The target was a DUF411 domain-containing protein from Campylobacterales.

Target sequence: MRFLASIMTFALLATCLSANSANPNNANQSKFIKVFESPTCGCCDKWVEYMKSKGYKLEVHKSTDFYKIKEQHNIKPTYQSCHTGIITSGSQSYALEGHIPLGALEWLLEHKPQEAIGISAPGMPQGSPGMEQGIYEEYPVILLLKNGEYELLGIYKGDKLIKPAKIKD

Starting minibinder sequence: QEILRELERFKRDFKRFVRRFFKAQNPSRKERKLFLDLYEEARKNPKDLHKLIEKYKKKFKRPKAYDPLFDMLENYFFQKRQLLQ

All structures and effects were computed rather than measured, each outcome coming from a comparison of predicted interfaces.

In trial 1, the binder bearing H50Y was predicted to engage the target about as tightly as the starting design. On binder helix 3, histidine had rested against target P39 and T64, whereas tyrosine lay against S38 and T64. Binder I53 also met target T40. One ring apparently served as well as the other, and the edit was not kept.

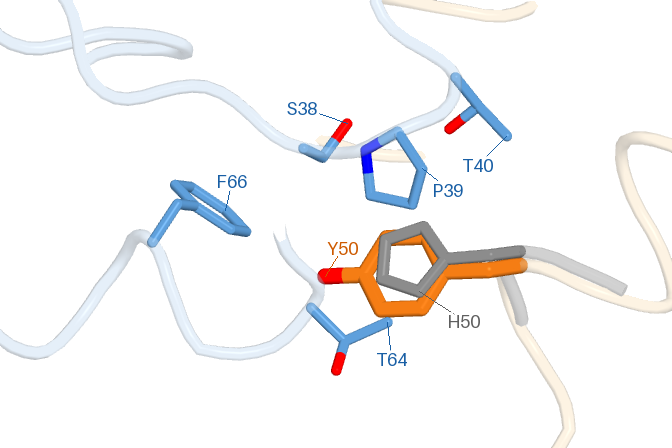
H50Y near target S38, P39, T40 and T64, with the old side chain in gray, the new one in orange and target residues in blue. Here and below, any dashes link polar atoms that lie close in one sampled model; the text counts only contacts that most of the models share.

Following R81D in trial 2, the modelled complex showed impaired binding. The arginine, on helix 4, had only grazed target Y67, and aspartate found no lasting partner. Reversing the charge may have mattered, but so faint a contact explained little. R81 stayed.

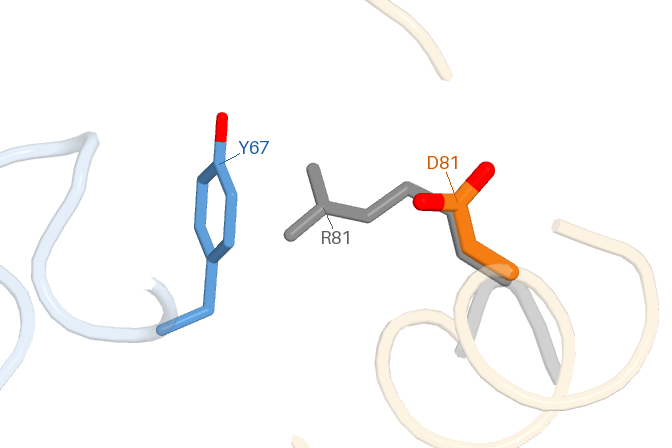
R81D beside target Y67.

Trial 3 tested E74S, and the prediction was a looser binder. From helix 4, glutamate had hydrogen-bonded to target S38 and T40. Serine, probably too short to reach these loop residues, lost both bonds, and binder H50 came away from target T64. The edit was dropped.

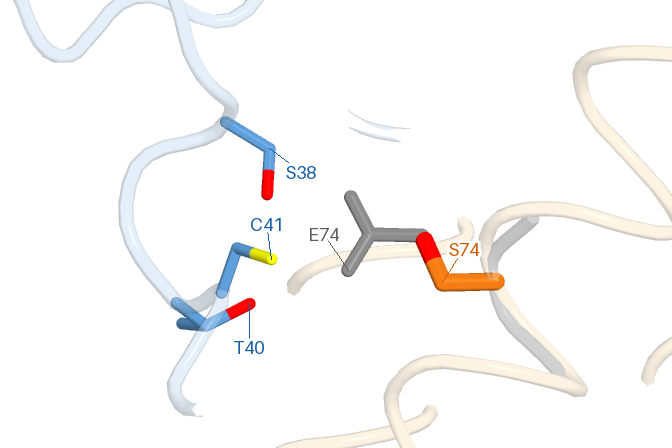
E74S with target S38, T40 and C41.

In trial 4, the binder bearing Q82L was predicted to hold the target far less tightly than the starting design. Both glutamine and leucine lay against target P77 from helix 4, so the contacts did not account for the loss. The polar amide may have suited this spot better than a hydrocarbon, and Q82 was retained.

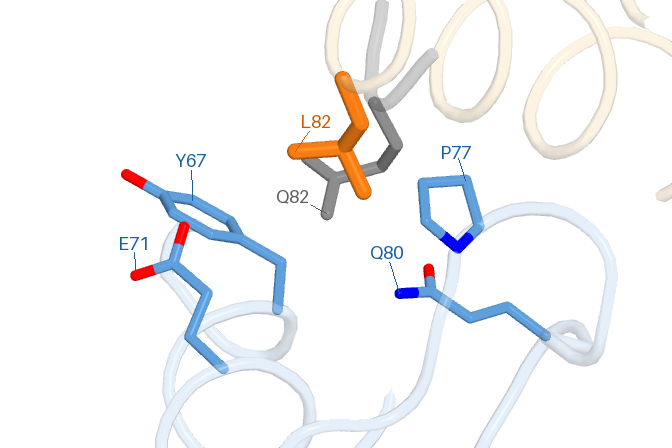
Q82L among target Y67, P77 and Q80.

After E6I in trial 5, computed binding weakened. On helix 1, a hydrogen bond to target T78 gave way to simple packing against that residue. Binder R16 gained a salt bridge to target E137, and binder H50 reached target S38, but these apparently did not make up for the lost bond. The edit was discarded.

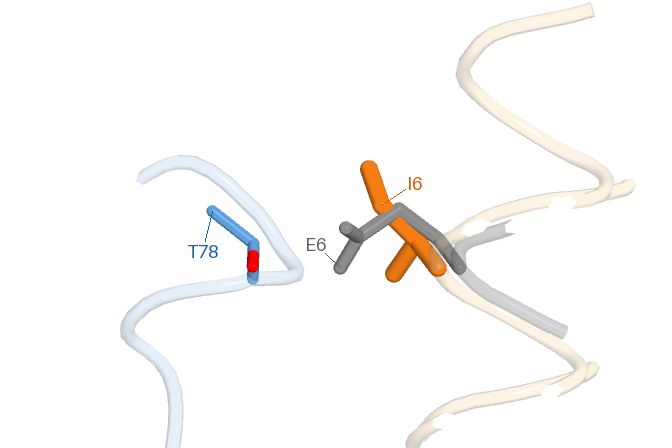
E6I next to target T78.

Trial 6 combined F10M/D67N/M72F, giving a binder expected to be looser. Binder F10, on helix 1, had brushed target P77 and T78, and binder D67, on helix 4, had brushed target G42. Neither replacement held a steady contact. At position 72, also on helix 4, phenylalanine sat against target M124 as methionine had. No single edit could be blamed, and none was kept.

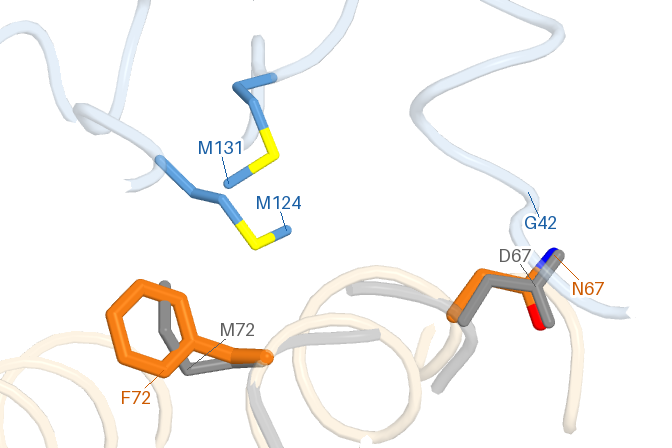
M72F and D67N with target G42, M124 and M131.

In trial 7, the binder carrying M72V/E74T/R81Y was predicted to engage less tightly. V72 still met target M124, Y81 had no stable partner, and binder R16 formed a salt bridge with target E137. T74 merely skimmed target S38, without glutamate's hydrogen bonds to S38 and T40. This echoed E74S, although the other edits may have contributed. The starting design remained the best design so far.

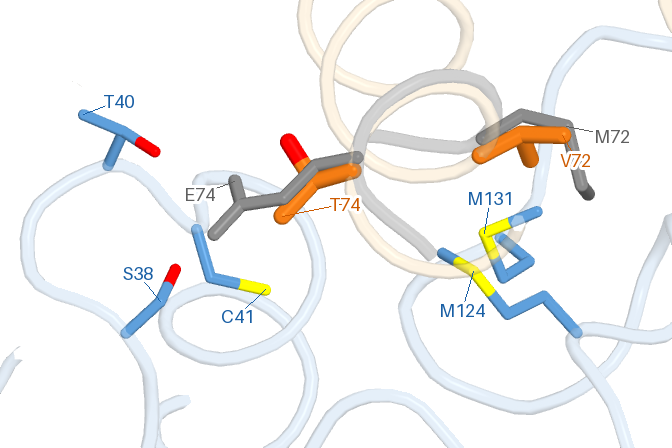
E74T and M72V with target S38, T40 and M124.

Following N75L in trial 8, the modelled complex showed improved binding. In the middle of helix 4, asparagine had packed against target M124 alone, while leucine reached S81 and G123 as well. Burying an amide without a hydrogen-bond partner is costly, so a nonpolar side chain of similar size plausibly fitted better between these target loops.

Helix 1 adjusted too. Binder F10 settled against target T78, binder A24 met target I135, and binder Q25 bonded to the backbone of target Q133, although binder R20 lost its hydrogen bond to target Q126. N75L was carried forward.

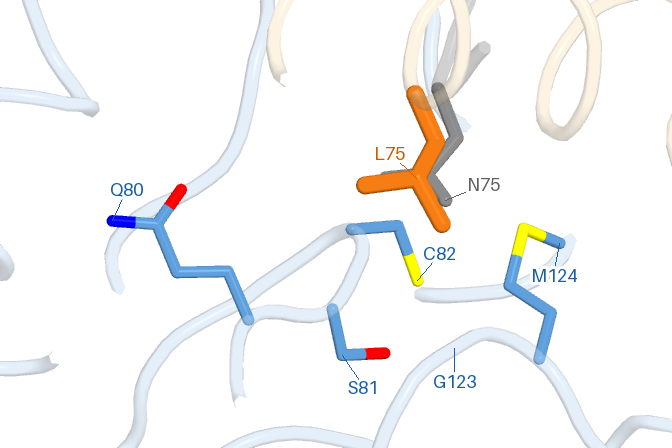
N75L amid target Q80, S81, C82, G123 and M124.

Trial 9 added A24E/L38F/M72Y, and the prediction was a tighter binder than the N75L design. On helix 1, the longer glutamate spanned target G134 and I135, where alanine had reached only I135. Y72 preserved the packing against target M124, and position 38, on helix 2, had no lasting target contact before or after.

Elsewhere, binder R20 gained packing with target Q126, and binder P68 gained target M131 while leaving C43. Binder Q25 and K57 lost hydrogen bonds to the target backbone at Q133 and T40, respectively. The wider reach of E24 was one possible cause, but no edit was tested alone. All three joined N75L in the best design so far.

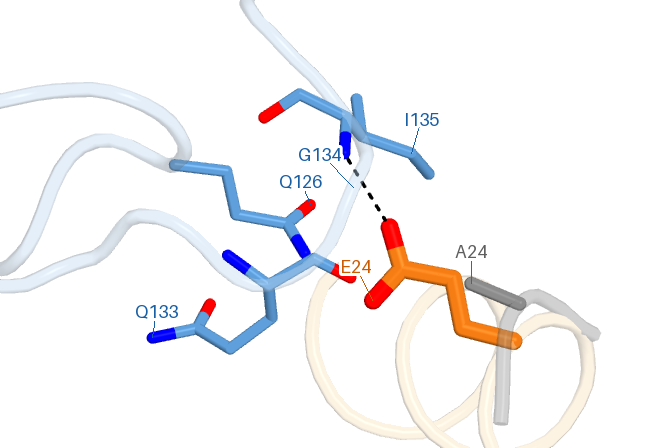
A24E near target Q133, G134 and I135.

In trial 10, the binder bearing F78I was predicted to engage about as tightly as the best design so far. On helix 4, phenylalanine had leaned on target Y67, and isoleucine touched both F66 and Y67, while binder Q82 and L83 slipped off target P77. This aromatic patch seemed to accept a hydrophobic partner without a ring. With no advantage in the change, F78 stayed.

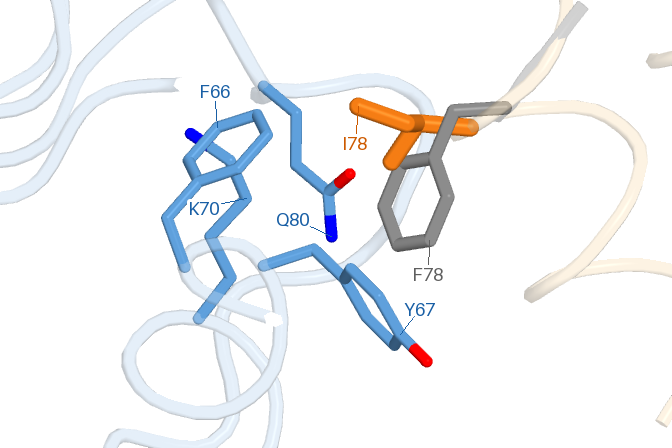
F78I facing target F66, Y67 and K70.

With I53V/Y72V/E74A in trial 11, computed binding was severely impaired. V53, on helix 3, still met target T40, and V72 still met target M124, but alanine could not supply the hydrogen bond from position 74 to target S38. Among other shifts, binder F17 left target M131, while binder R9 and K57 gained bonds to the target backbone. Shortening E74 again accompanied a loss, though its share was uncertain. The set was rejected.

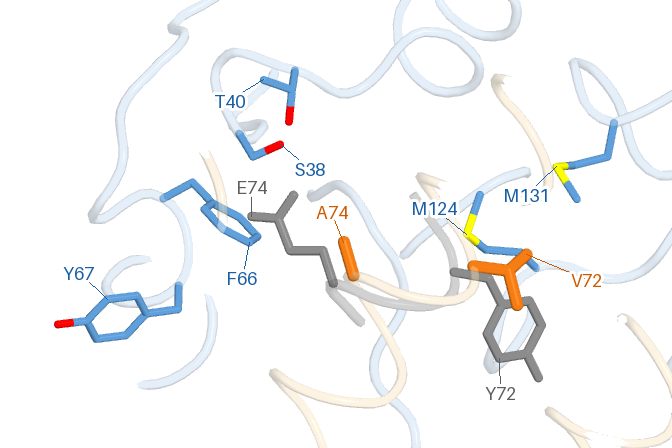
E74A and Y72V with target S38, T40, M124 and M131.

Trial 12 introduced R16K/H50L/L75H, for a binder expected to be much looser. On helix 1, K16 lost arginine's faint touch on target E137. L50 kept target T40 and T64 but gave up S38 and P39. H75 retained target Q80, S81 and M124, and even bonded to the S81 backbone, but lost G123. A polar ring may have fitted poorly where leucine had helped, though the reduced packing at position 50 was another candidate. None of the edits was kept.

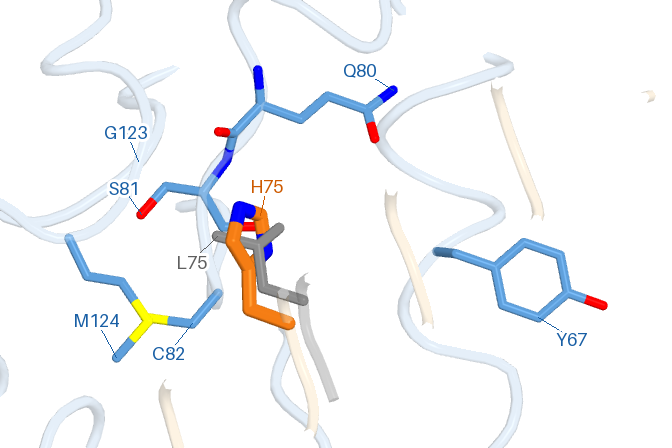
L75H among target Q80, S81, G123 and M124.

In trial 13, the binder bearing P68T was predicted to grip the target far less tightly. Early in helix 4, proline had nestled against target M131 and Q133. Threonine kept Q133 and added a hydrogen bond to it, but lost M131, and the whole binder shifted on the target. Binder Y72 gained contacts, whereas binder E6 and F10 left target T78 and binder F17 left target M131. The rigid proline ring probably helped set the docking geometry, and it was retained.

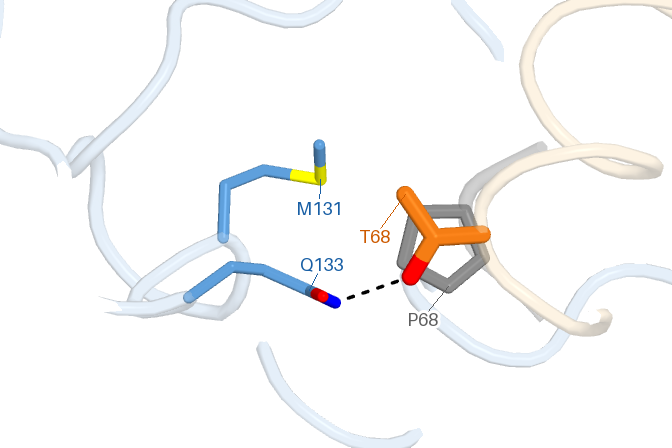
P68T beside target M131 and Q133.

Following Y72R in trial 14, modelled binding was essentially unchanged. Arginine still lay along target M124 and added a hydrogen bond to the backbone of target G123. Losses elsewhere, including the bond from binder E6 to target T78 and the packing of binder D71 against target M124, may have offset that gain. Y72 remained.

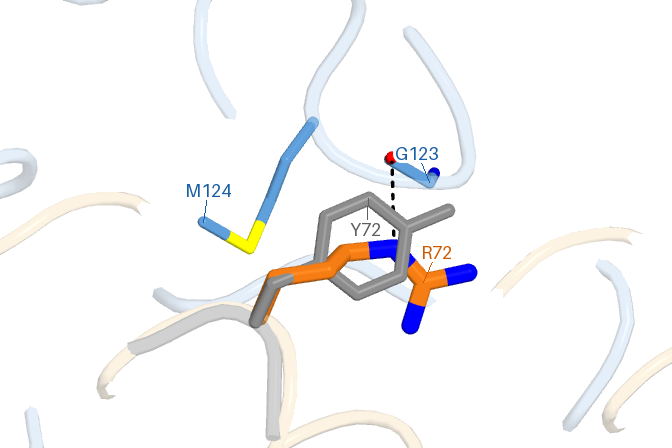
Y72R with target G123 and M124.

Trial 15 tested I53T, and the prediction was a binder on par with the best design so far. Both side chains branch close to the backbone, and both rested against target T40, suggesting that this spot tolerated a hydroxyl. Binder F78 gained target K70, while binder E6 lost its bond to target T78. The edit was not adopted.

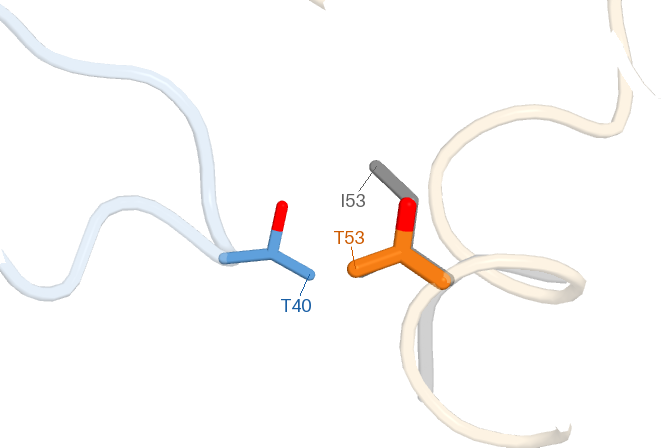
I53T next to target T40.

In trial 16, the binder carrying H50T/Q79T/Q82H was predicted to engage much less tightly. The smaller T50 lost target S38 while keeping P39, T40 and T64. On helix 4, T79 lacked glutamine's hydrogen bond to the backbone of target P77. H82 lay against target Y67, giving up both the packing with P77 and a hydrogen bond to Q80. The two glutamines plausibly secured this end of the helix, but their effects were not separated from that of H50T. All three edits were dropped.

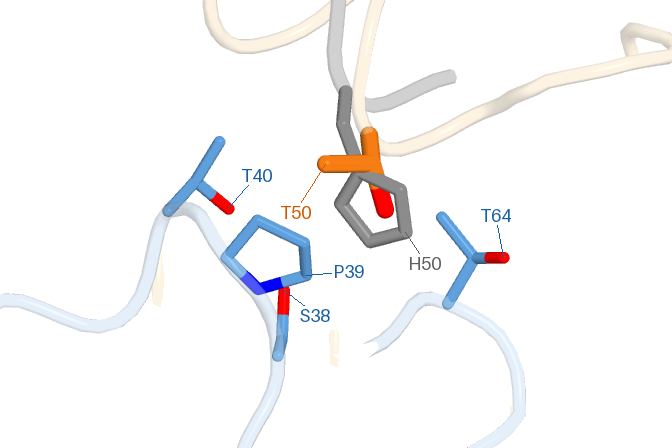
H50T near target S38, P39, T40 and T64.

After K57E in trial 17, the computed complex showed weaker binding. The lysine, on helix 3, had only a glancing contact with target T40, and glutamate had none that persisted, although binder E74 regained its bond to T40. As with R81D, the contacts offered little explanation, leaving charge reversal as a possible cause. K57 stayed.

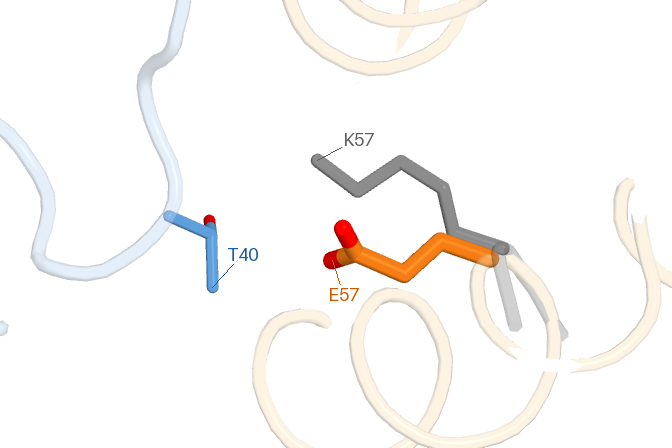
K57E beside target T40.

Trial 18 combined Y72L/L75T/F78W, and the expected result was a far looser binder. L72 still met target M124, and W78 covered target F66 and Y67. T75, however, only grazed target S81 and C82, where leucine had fitted against Q80, S81, G123 and M124. Binder F10, R20 and Q82 also lost packing. An underfilled space at position 75 was a reasonable inference, though the bulky tryptophan or L72 could have contributed. The set was discarded.

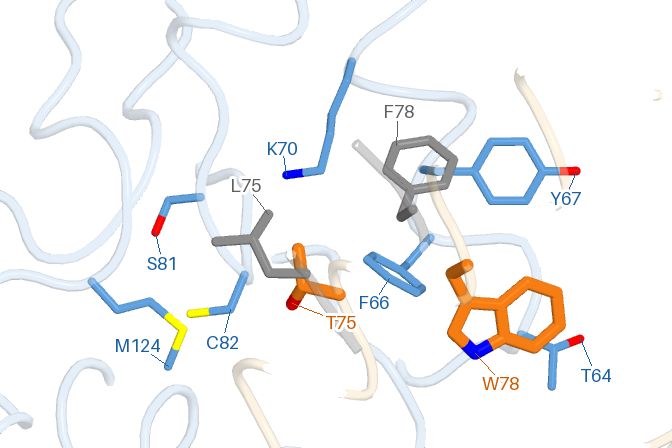
L75T and F78W with target F66, Y67, S81, C82 and M124.

The best design overall came from trial 9. It carried A24E/L38F/M72Y/N75L and was predicted to bind more tightly than the starting design, with a confidently modelled interface.

Final sequence: QEILRELERFKRDFKRFVRRFFKEQNPSRKERKLFLDFYEEARKNPKDLHKLIEKYKKKFKRPKAYDPLFDYLELYFFQKRQLLQ

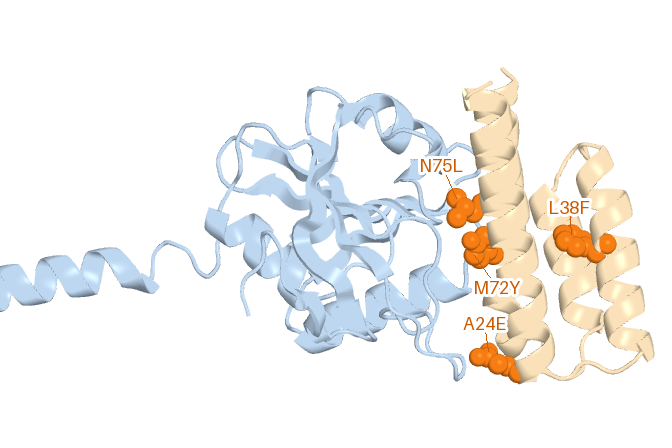
The whole final complex, with the target in pale blue, the binder in pale orange and side chains that differ from the start as orange spheres.

Taken together, the predictions favored an interface built on binder helix 4. They preferred nonpolar leucine at 75 against target S81, G123 and M124, proline at 68 against target M131 and Q133, a long hydrogen-bond acceptor at 74 for target S38, and glutamine at 82 beside target P77 and Q80. Binder Q79 bonded to the target backbone at P77, and binder D71 did so at G42 and C43, though neither was tested alone. Helix 1 added support through E6 at target T78 and through F17, R20 and E24 along the target loop from Q126 to E137, while helix 3 covered target S38 to T40.

There was room for histidine or tyrosine at binder position 50, isoleucine or threonine at 53, tyrosine or arginine at 72, and phenylalanine or isoleucine at 78. The predictions disfavored shortening E74, exchanging P68 for threonine, making E6 or Q82 hydrophobic, and turning K57 or R81 acidic. Smaller or more polar side chains than leucine at position 75 also appeared best avoided.